Fitting a minibinder to a Methylobacterium oryzae protein

A surface that mixes oily side chains with acidic ones poses a chemical problem: a binder gains by shielding the oily groups from water, but pays for covering a charge without giving it a partner. The target here, a protein of unassigned function from Methylobacterium oryzae (possibly just one domain of it), presents such a surface. All the structures and changes in binding described here were predicted by computation, and none was measured.

Target sequence: MPAKLYRFHCTDGRELVTDLQGRTCHSAVPVRRHADRVALALMEAADHTVWARWQVEVYDPKGKRVLIRPFLEVDVDAQAVREMITALKTTGYHEGHAHGQDPSNSRPRPSQWHTPIN

Starting binder sequence: SRKAEALATLRGLKVGFKKIKKKLPGYAIRIQQAYNAADLLEEYVEEQEGELTEKQMEAILEMLEKWTDKLESFEAANQ

Modelled complex:
Amino acid sequence: MPAKLYRFHCTDGRELVTDLQGRTCHSAVPVRRHADRVALALMEAADHTVWARWQVEVYDPKGKRVLIRPFLEVDVDAQAVREMITALKTTGYHEGHAHGQDPSNSRPRPSQWHTPIN
Amino acid sequence: SRKAEALATLRGLKVGFKKIKKKLPGYAIRIQQAYNAADLLEEYVEEQEGELTEKQMEAILEMLEKWTDKLESFEAANQ
Repeated sequence: MPAKLYRFHCTDGRELVTDLQGRTCHSAVPVRRHADRVALALMEAADHTVWARWQVEVYDPKGKRVLIRPFLEVDVDAQAVREMITALKTTGYHEGHAHGQDPSNSRPRPSQWHTPIN
Repeated sequence: SRKAEALATLRGLKVGFKKIKKKLPGYAIRIQQAYNAADLLEEYVEEQEGELTEKQMEAILEMLEKWTDKLESFEAANQ
């Protein structure tokens, strides 16, 4: 499947969060995965617990709606774990060691690894 | 050890989510998802040979903090 620019809008039927940037995807799997990530980002950015009617609506470049992903059906926690593991395996493979370096101290990282909260 | 501390925290979170799920049936799907995610991360940590690297521990701690906050929020909603 050739790469296409998809738009990932979020709505509850009353409000609309428009995806002005879009994301280029090569197949249906990254399309669904990014839709789940968009839902995660919005739910994490807002301290509101009323997500029951929200969904991601994904549009292809021709304006056809190709996926509807209700927020409550997104397993955002499992997705975050899988993405973290993938990132760590890529970094660990480059270093070629099973042993980590002795860390000085654990400290919280800033939220710059996630979508910024306005 | 850092690996042992991470596993203990993950196991405690799973117990907490399992308990609160029974008390909050309206949130059962969201609580089960958090439980399953903690279980996935526990499996990853157990599979690592030796101690966790600094990068691994930093990423894991960030996630543990989020899940701890989530569990506390569900516990507060139960009161």

The starting binder, a helical protein of 79 residues, could not be placed on the target with confidence. Each candidate was made from the best design so far and compared with it. Residues belong to the binder unless identified as the target's.

The first candidate changed Ala37 to Arg, Ala59 to Asp, Leu61 to Glu and Lys66 to His. The set was predicted to be deleterious and was dropped. With no reliable placement before or after, contacts offered no explanation.

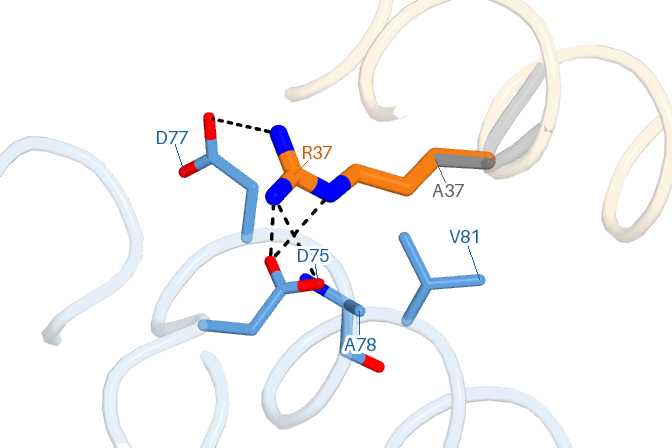
Ala37 to Arg near target Asp75, Asp77, Ala78 and Val81, with the old binder overlaid on the new pose; in close-ups, old side chains are gray, new ones orange and target residues blue. These views use one predicted model apiece and draw its polar contacts as dashes; a bond that most other predictions lack is treated as absent in the text.

Replacing Tyr27 with Lys and Trp67 with Tyr was predicted to stabilize the complex, and both were kept. A defined binding mode emerged. Lys27, in a loop, formed a salt bridge with the target's Asp47, while Tyr67, in the third helix, lay against the target's Asp77 and hydrogen-bonded to it. Each gave an acidic group a partner, though their shares of the gain could not be separated.

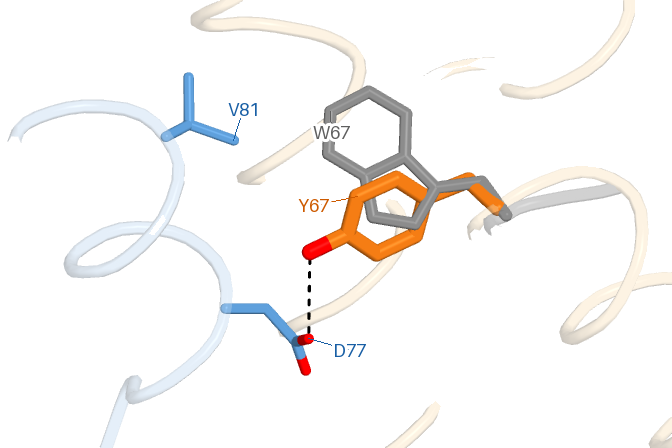
Trp67 to Tyr beside target Asp77 and Val81, with the old binder overlaid on the new pose.

Next came Ala37 to Gly alone, in the second helix. It was predicted to be deleterious and was discarded. The alanine had rested against the target's Asp77, and without it the binder's placement became uncertain. Losing the methyl group, or glycine's tendency to loosen helices, may have mattered in this version of the binder.

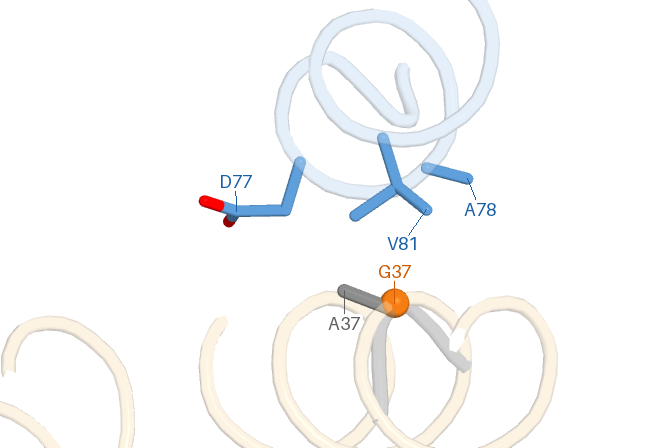
Ala37 to Gly near target Asp77, Ala78 and Val81, with the variant overlaid on the earlier pose.

Changing Ala34 to Thr, in the same helix, was predicted to destabilize the complex, so alanine stayed. Ala34 had only grazed the target's Asp77, whereas threonine hydrogen-bonded to it. However, the binder moved, Tyr67 lost its own bond to that aspartate, and Met57 and Leu61 left the target's Trp113. The new hydrogen bond apparently cost more than it supplied.

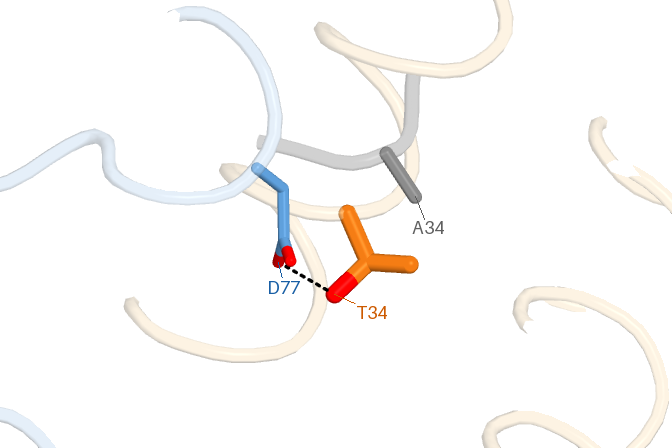
Ala34 to Thr beside target Asp77.

Lys66 to Arg and Thr68 to Asn, both in the third helix, were together predicted to be deleterious and were rejected. Lys66 had brushed the target's Asp77 and Ala80, and Thr68 its Pro110. Such light contacts did not explain why the variant lacked a dependable placement.

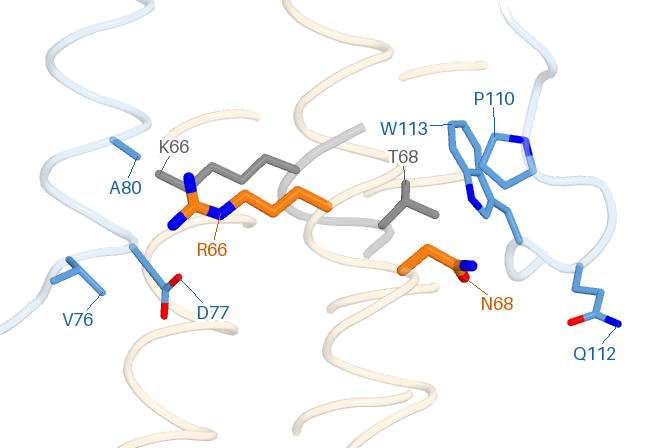
Lys66 to Arg and Thr68 to Asn near target Asp77, Ala80, Pro110 and Trp113.

Another candidate combined Ala6 to Tyr, Leu41 to Ile, Tyr67 to Pro and Lys70 to Arg. It was predicted to be strongly deleterious and went no further. The defined binding mode disappeared. In it, Leu41 had covered the target's Val81 and Met84, while Tyr67 and Lys70 had engaged its Asp77. Proline was a likely culprit, since it disrupts helices and cannot donate a hydrogen bond, but it was not tested alone.

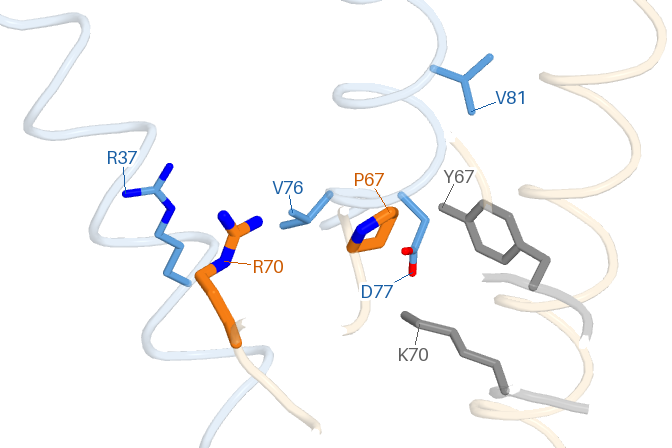
Tyr67 to Pro and Lys70 to Arg near target Val76, Asp77 and Val81, with the variant overlaid on the earlier pose.

For Ala37 to Arg with Glu58 to Gly, the prediction was a large destabilization, and neither was kept. The binder could no longer be placed reliably. Arginine might seem to suit the target's Asp77, but it may have been too bulky for the space alanine had occupied. Glu58 had made no lasting contact, although glycine there could have weakened the third helix.

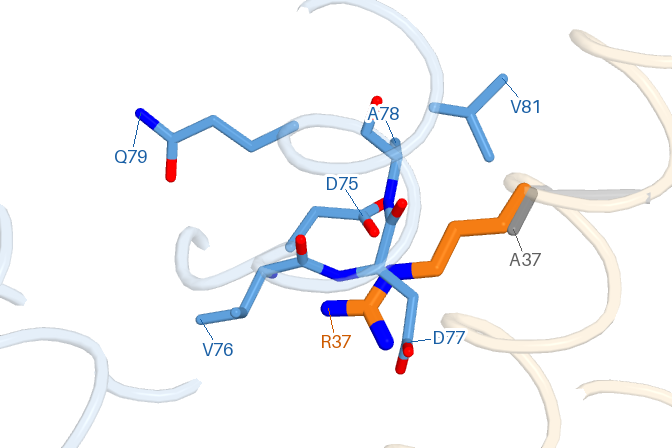
Ala37 to Arg among target Asp75, Asp77, Ala78 and Val81, with the variant overlaid on the earlier pose.

The single replacement Arg30 to Leu was predicted to be beneficial and joined the best design so far. Arginine, in the second helix, had leaned on the target's Glu44 without forming a salt bridge. Leucine retained that contact and also reached the target's Leu40 and Met43. The binder shifted and Asn36 lost a hydrogen bond to the target's Asp75, but the added nonpolar packing evidently outweighed this.

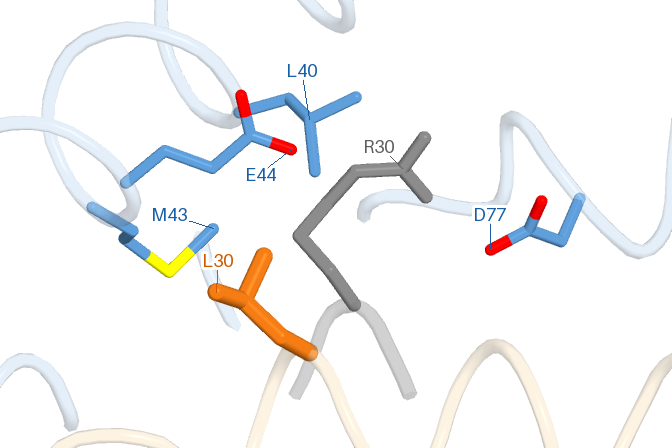
Arg30 to Leu beside target Leu40, Met43 and Glu44.

Gly26 to Met together with Leu30 to His was predicted to destabilize the complex and was set aside. Neither new residue held a contact with the target. As the binder moved, Asn36 regained its bond, but Ile29 came away from the target's Met43. This again suggested that position 30 suited a nonpolar side chain, although Met26 may have contributed.

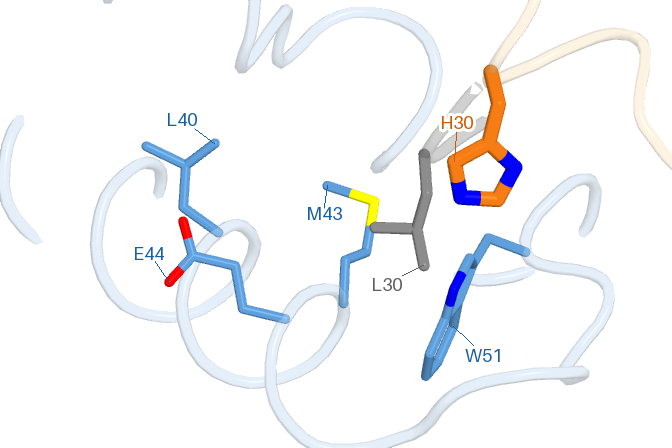
Leu30 to His near target Leu40, Met43, Glu44 and Trp51.

The next candidate carried Ala37 to Leu, Lys55 to Phe, Gln56 to Phe and Ala59 to Val. A strongly deleterious effect was predicted, and all were discarded. No trustworthy placement remained. Ala37, Lys55 and Ala59 had sat against the target's Asp77, Thr91 and Met84, respectively. Enlarging the closely fitted alanines may have crowded the interface, whatever the added oily surface offered.

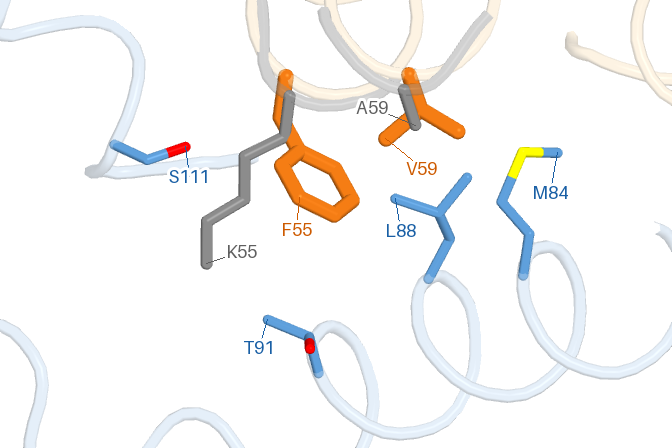
Lys55 to Phe and Ala59 to Val near target Met84, Leu88 and Thr91, with the variant overlaid on the earlier pose.

Ala37 to Gly, Tyr44 to Met, Glu54 to Leu and Lys70 to Arg were jointly predicted to be deleterious, leaving the best design so far unchanged. Tyr44, in the second helix, had spanned the target's Ile85 and Leu88, but methionine reached only Ile85. Tyr67 also lost its hydrogen bond to the target's Asp77. These losses may have outweighed new salt bridges from Arg70 to the target's Glu44 and from Lys55 to its Glu95.

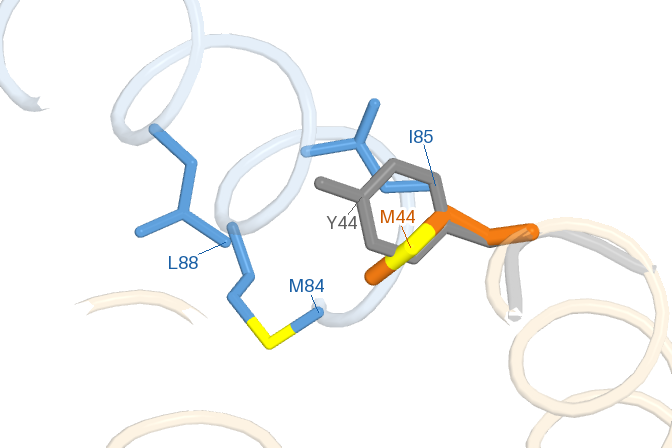
Tyr44 to Met beside target Met84, Ile85 and Leu88, with the old binder overlaid on the new pose.

Pairing Ala37 to Arg with Thr53 to Ala was predicted to destabilize the complex greatly, and the pair was dropped. The binder's position again became uncertain. Since Thr53, in a loop, had made no persistent target contact, crowding by arginine near the target's Asp77 was the more plausible cause.

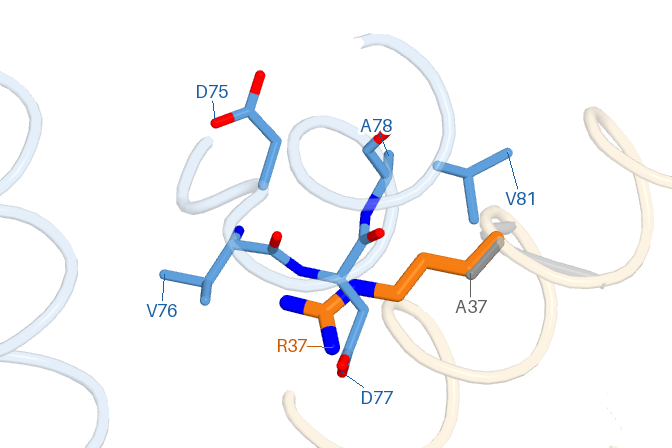
Ala37 to Arg near target Asp75, Val76, Asp77 and Val81, with the variant overlaid on the earlier pose.

Gln33 to Asn and Lys55 to Glu were predicted to be beneficial as a pair and were carried forward. Glutamine had simply touched the target's Val74, whereas the shorter asparagine hydrogen-bonded to its backbone and lay against the target's Asp75. Glu55 added the target's Leu88 to the existing Thr91 contact. The binder resettled, with Lys27 and Tyr67 gaining hydrogen bonds to the target's backbone at Glu44 and Asp77, respectively. Either replacement could have driven the gain.

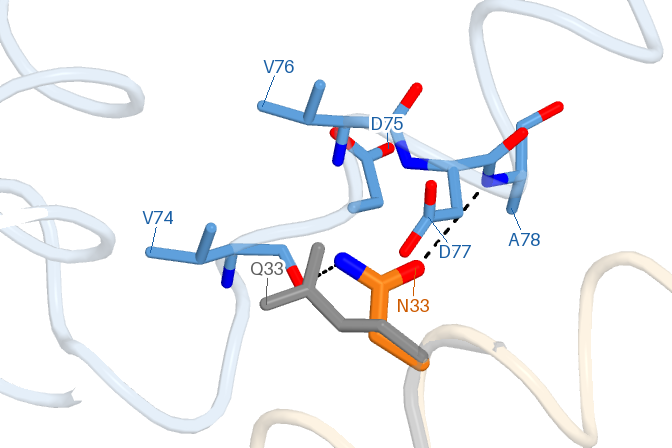
Gln33 to Asn beside target Val74, Asp75, Val76 and Asp77, with the old binder overlaid on the new pose.

Ala6 to Val was then combined with Ala37 to Gly. This candidate was predicted to stabilize the complex and became the best design so far. Val6, in the first helix, made no sustained contact, and Gly37 only skimmed the target's Asp77, Ala78 and Val81. Yet the binder shifted: Asn33 gained hydrogen bonds to the target's Val76 backbone and Asp77, and Tyr44 reached its Met84, while Gly26 and Lys27 lost hydrogen bonds. Glycine had appeared in unfavorable candidates earlier, so any benefit from it probably depended on Val6 or on intervening changes such as Asn33.

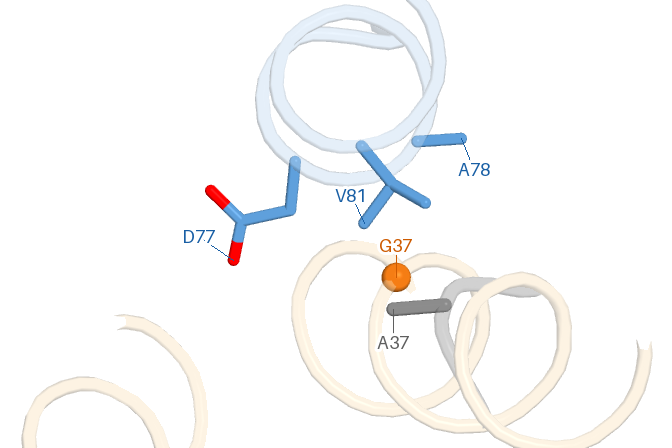
Ala37 to Gly beside target Asp77, Ala78 and Val81.

With Arg2 to Ile and Tyr44 to Glu, a large loss of stability was predicted for the complex, and neither was retained. The binder had no reliable placement. Arg2 had not engaged the target, but Tyr44 had covered its Met84, Ile85 and Leu88. Putting a charge against that oily patch in place of an aromatic ring was the likely problem.

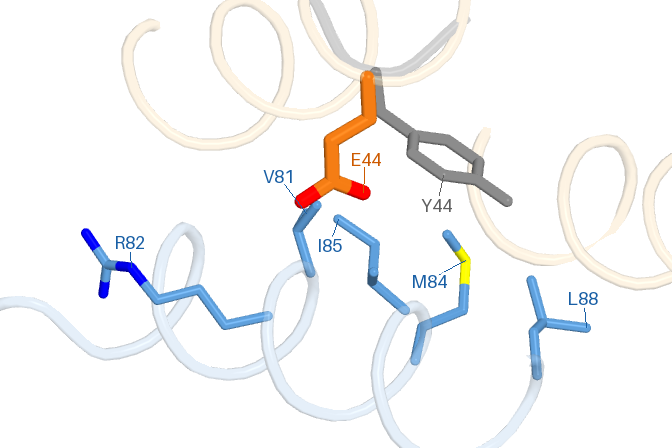
Tyr44 to Glu near target Met84, Ile85 and Leu88, with the variant overlaid on the earlier pose.

A further candidate changed Gly26 to Leu, Glu43 to Lys, Leu61 to Met and Met63 to Lys. The combination was predicted to be beneficial and was kept. Gly26 had only grazed a target loop, whereas leucine nestled against that loop's His48 and Val50. Met61 turned a glancing contact with the target's Trp113 into a fuller one. Lys63 kept contact with the target's Ala80 and Met84 but gave up Val81, and position 43 stayed off the interface. Better nonpolar packing plausibly helped, though no replacement was isolated.

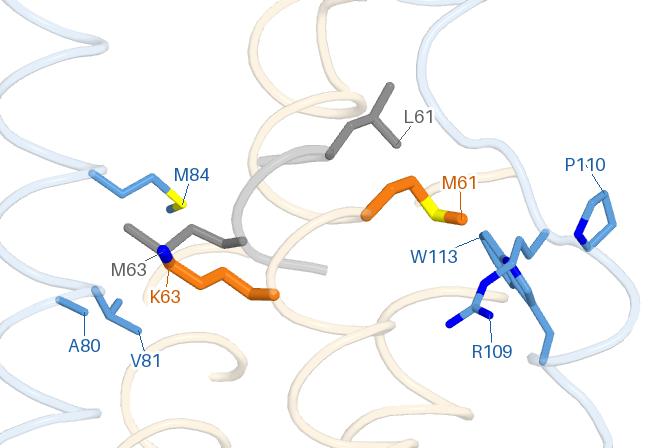
Met63 to Lys and Leu61 to Met near target Ala80, Val81, Met84 and Trp113.

That candidate was the best overall, with a confidently modelled interface and far better predicted binding than the start. It carried Val6, Leu26, Lys27, Leu30, Asn33, Gly37, Lys43, Glu55, Met61, Lys63 and Tyr67.

Final binder sequence: SRKAEVLATLRGLKVGFKKIKKKLPLKAILIQNAYNGADLLEKYVEEQEGELTEEQMEAIMEKLEKYTDKLESFEAANQ

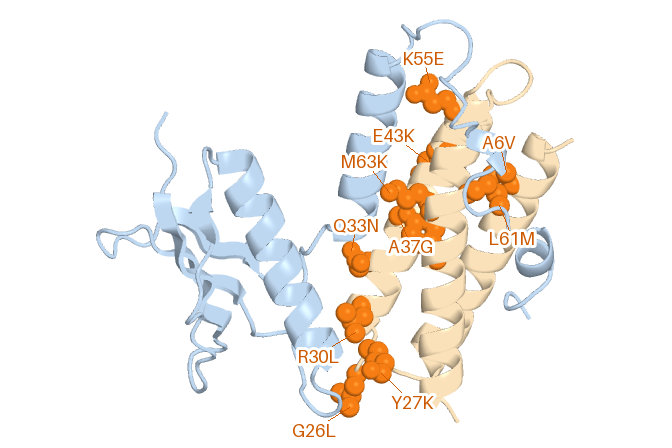
The final complex, with the target in pale blue, the binder in pale orange and side chains that differ from the start as orange spheres.

For this target, the predictions favored nonpolar coverage of several patches. Ile29 and Leu30 covered the area around the target's Met43, with Leu26 on the adjoining loop. Leu40, Leu41, Ala59 and the broad ring of Tyr44 lined the target helix from Ala78 to Leu88, and Val6 and Met61 met the target's Trp113. Polar groups were favored where they had partners: Lys27 with the target's Asp47, Asp69 with its Arg109, Glu55 with its Thr91, and Asn33 and Lys70 with its Asp77, against which Tyr67 also rested.

The predictions argued for keeping position 37 small, with the choice of alanine or glycine depending on the surrounding sequence. They disfavored arginine or histidine in place of Leu30, and a hydrogen bond from position 34 that displaced other contacts. Less directly, since these came with other replacements, they also warned against a charge at position 44 and proline within the third helix.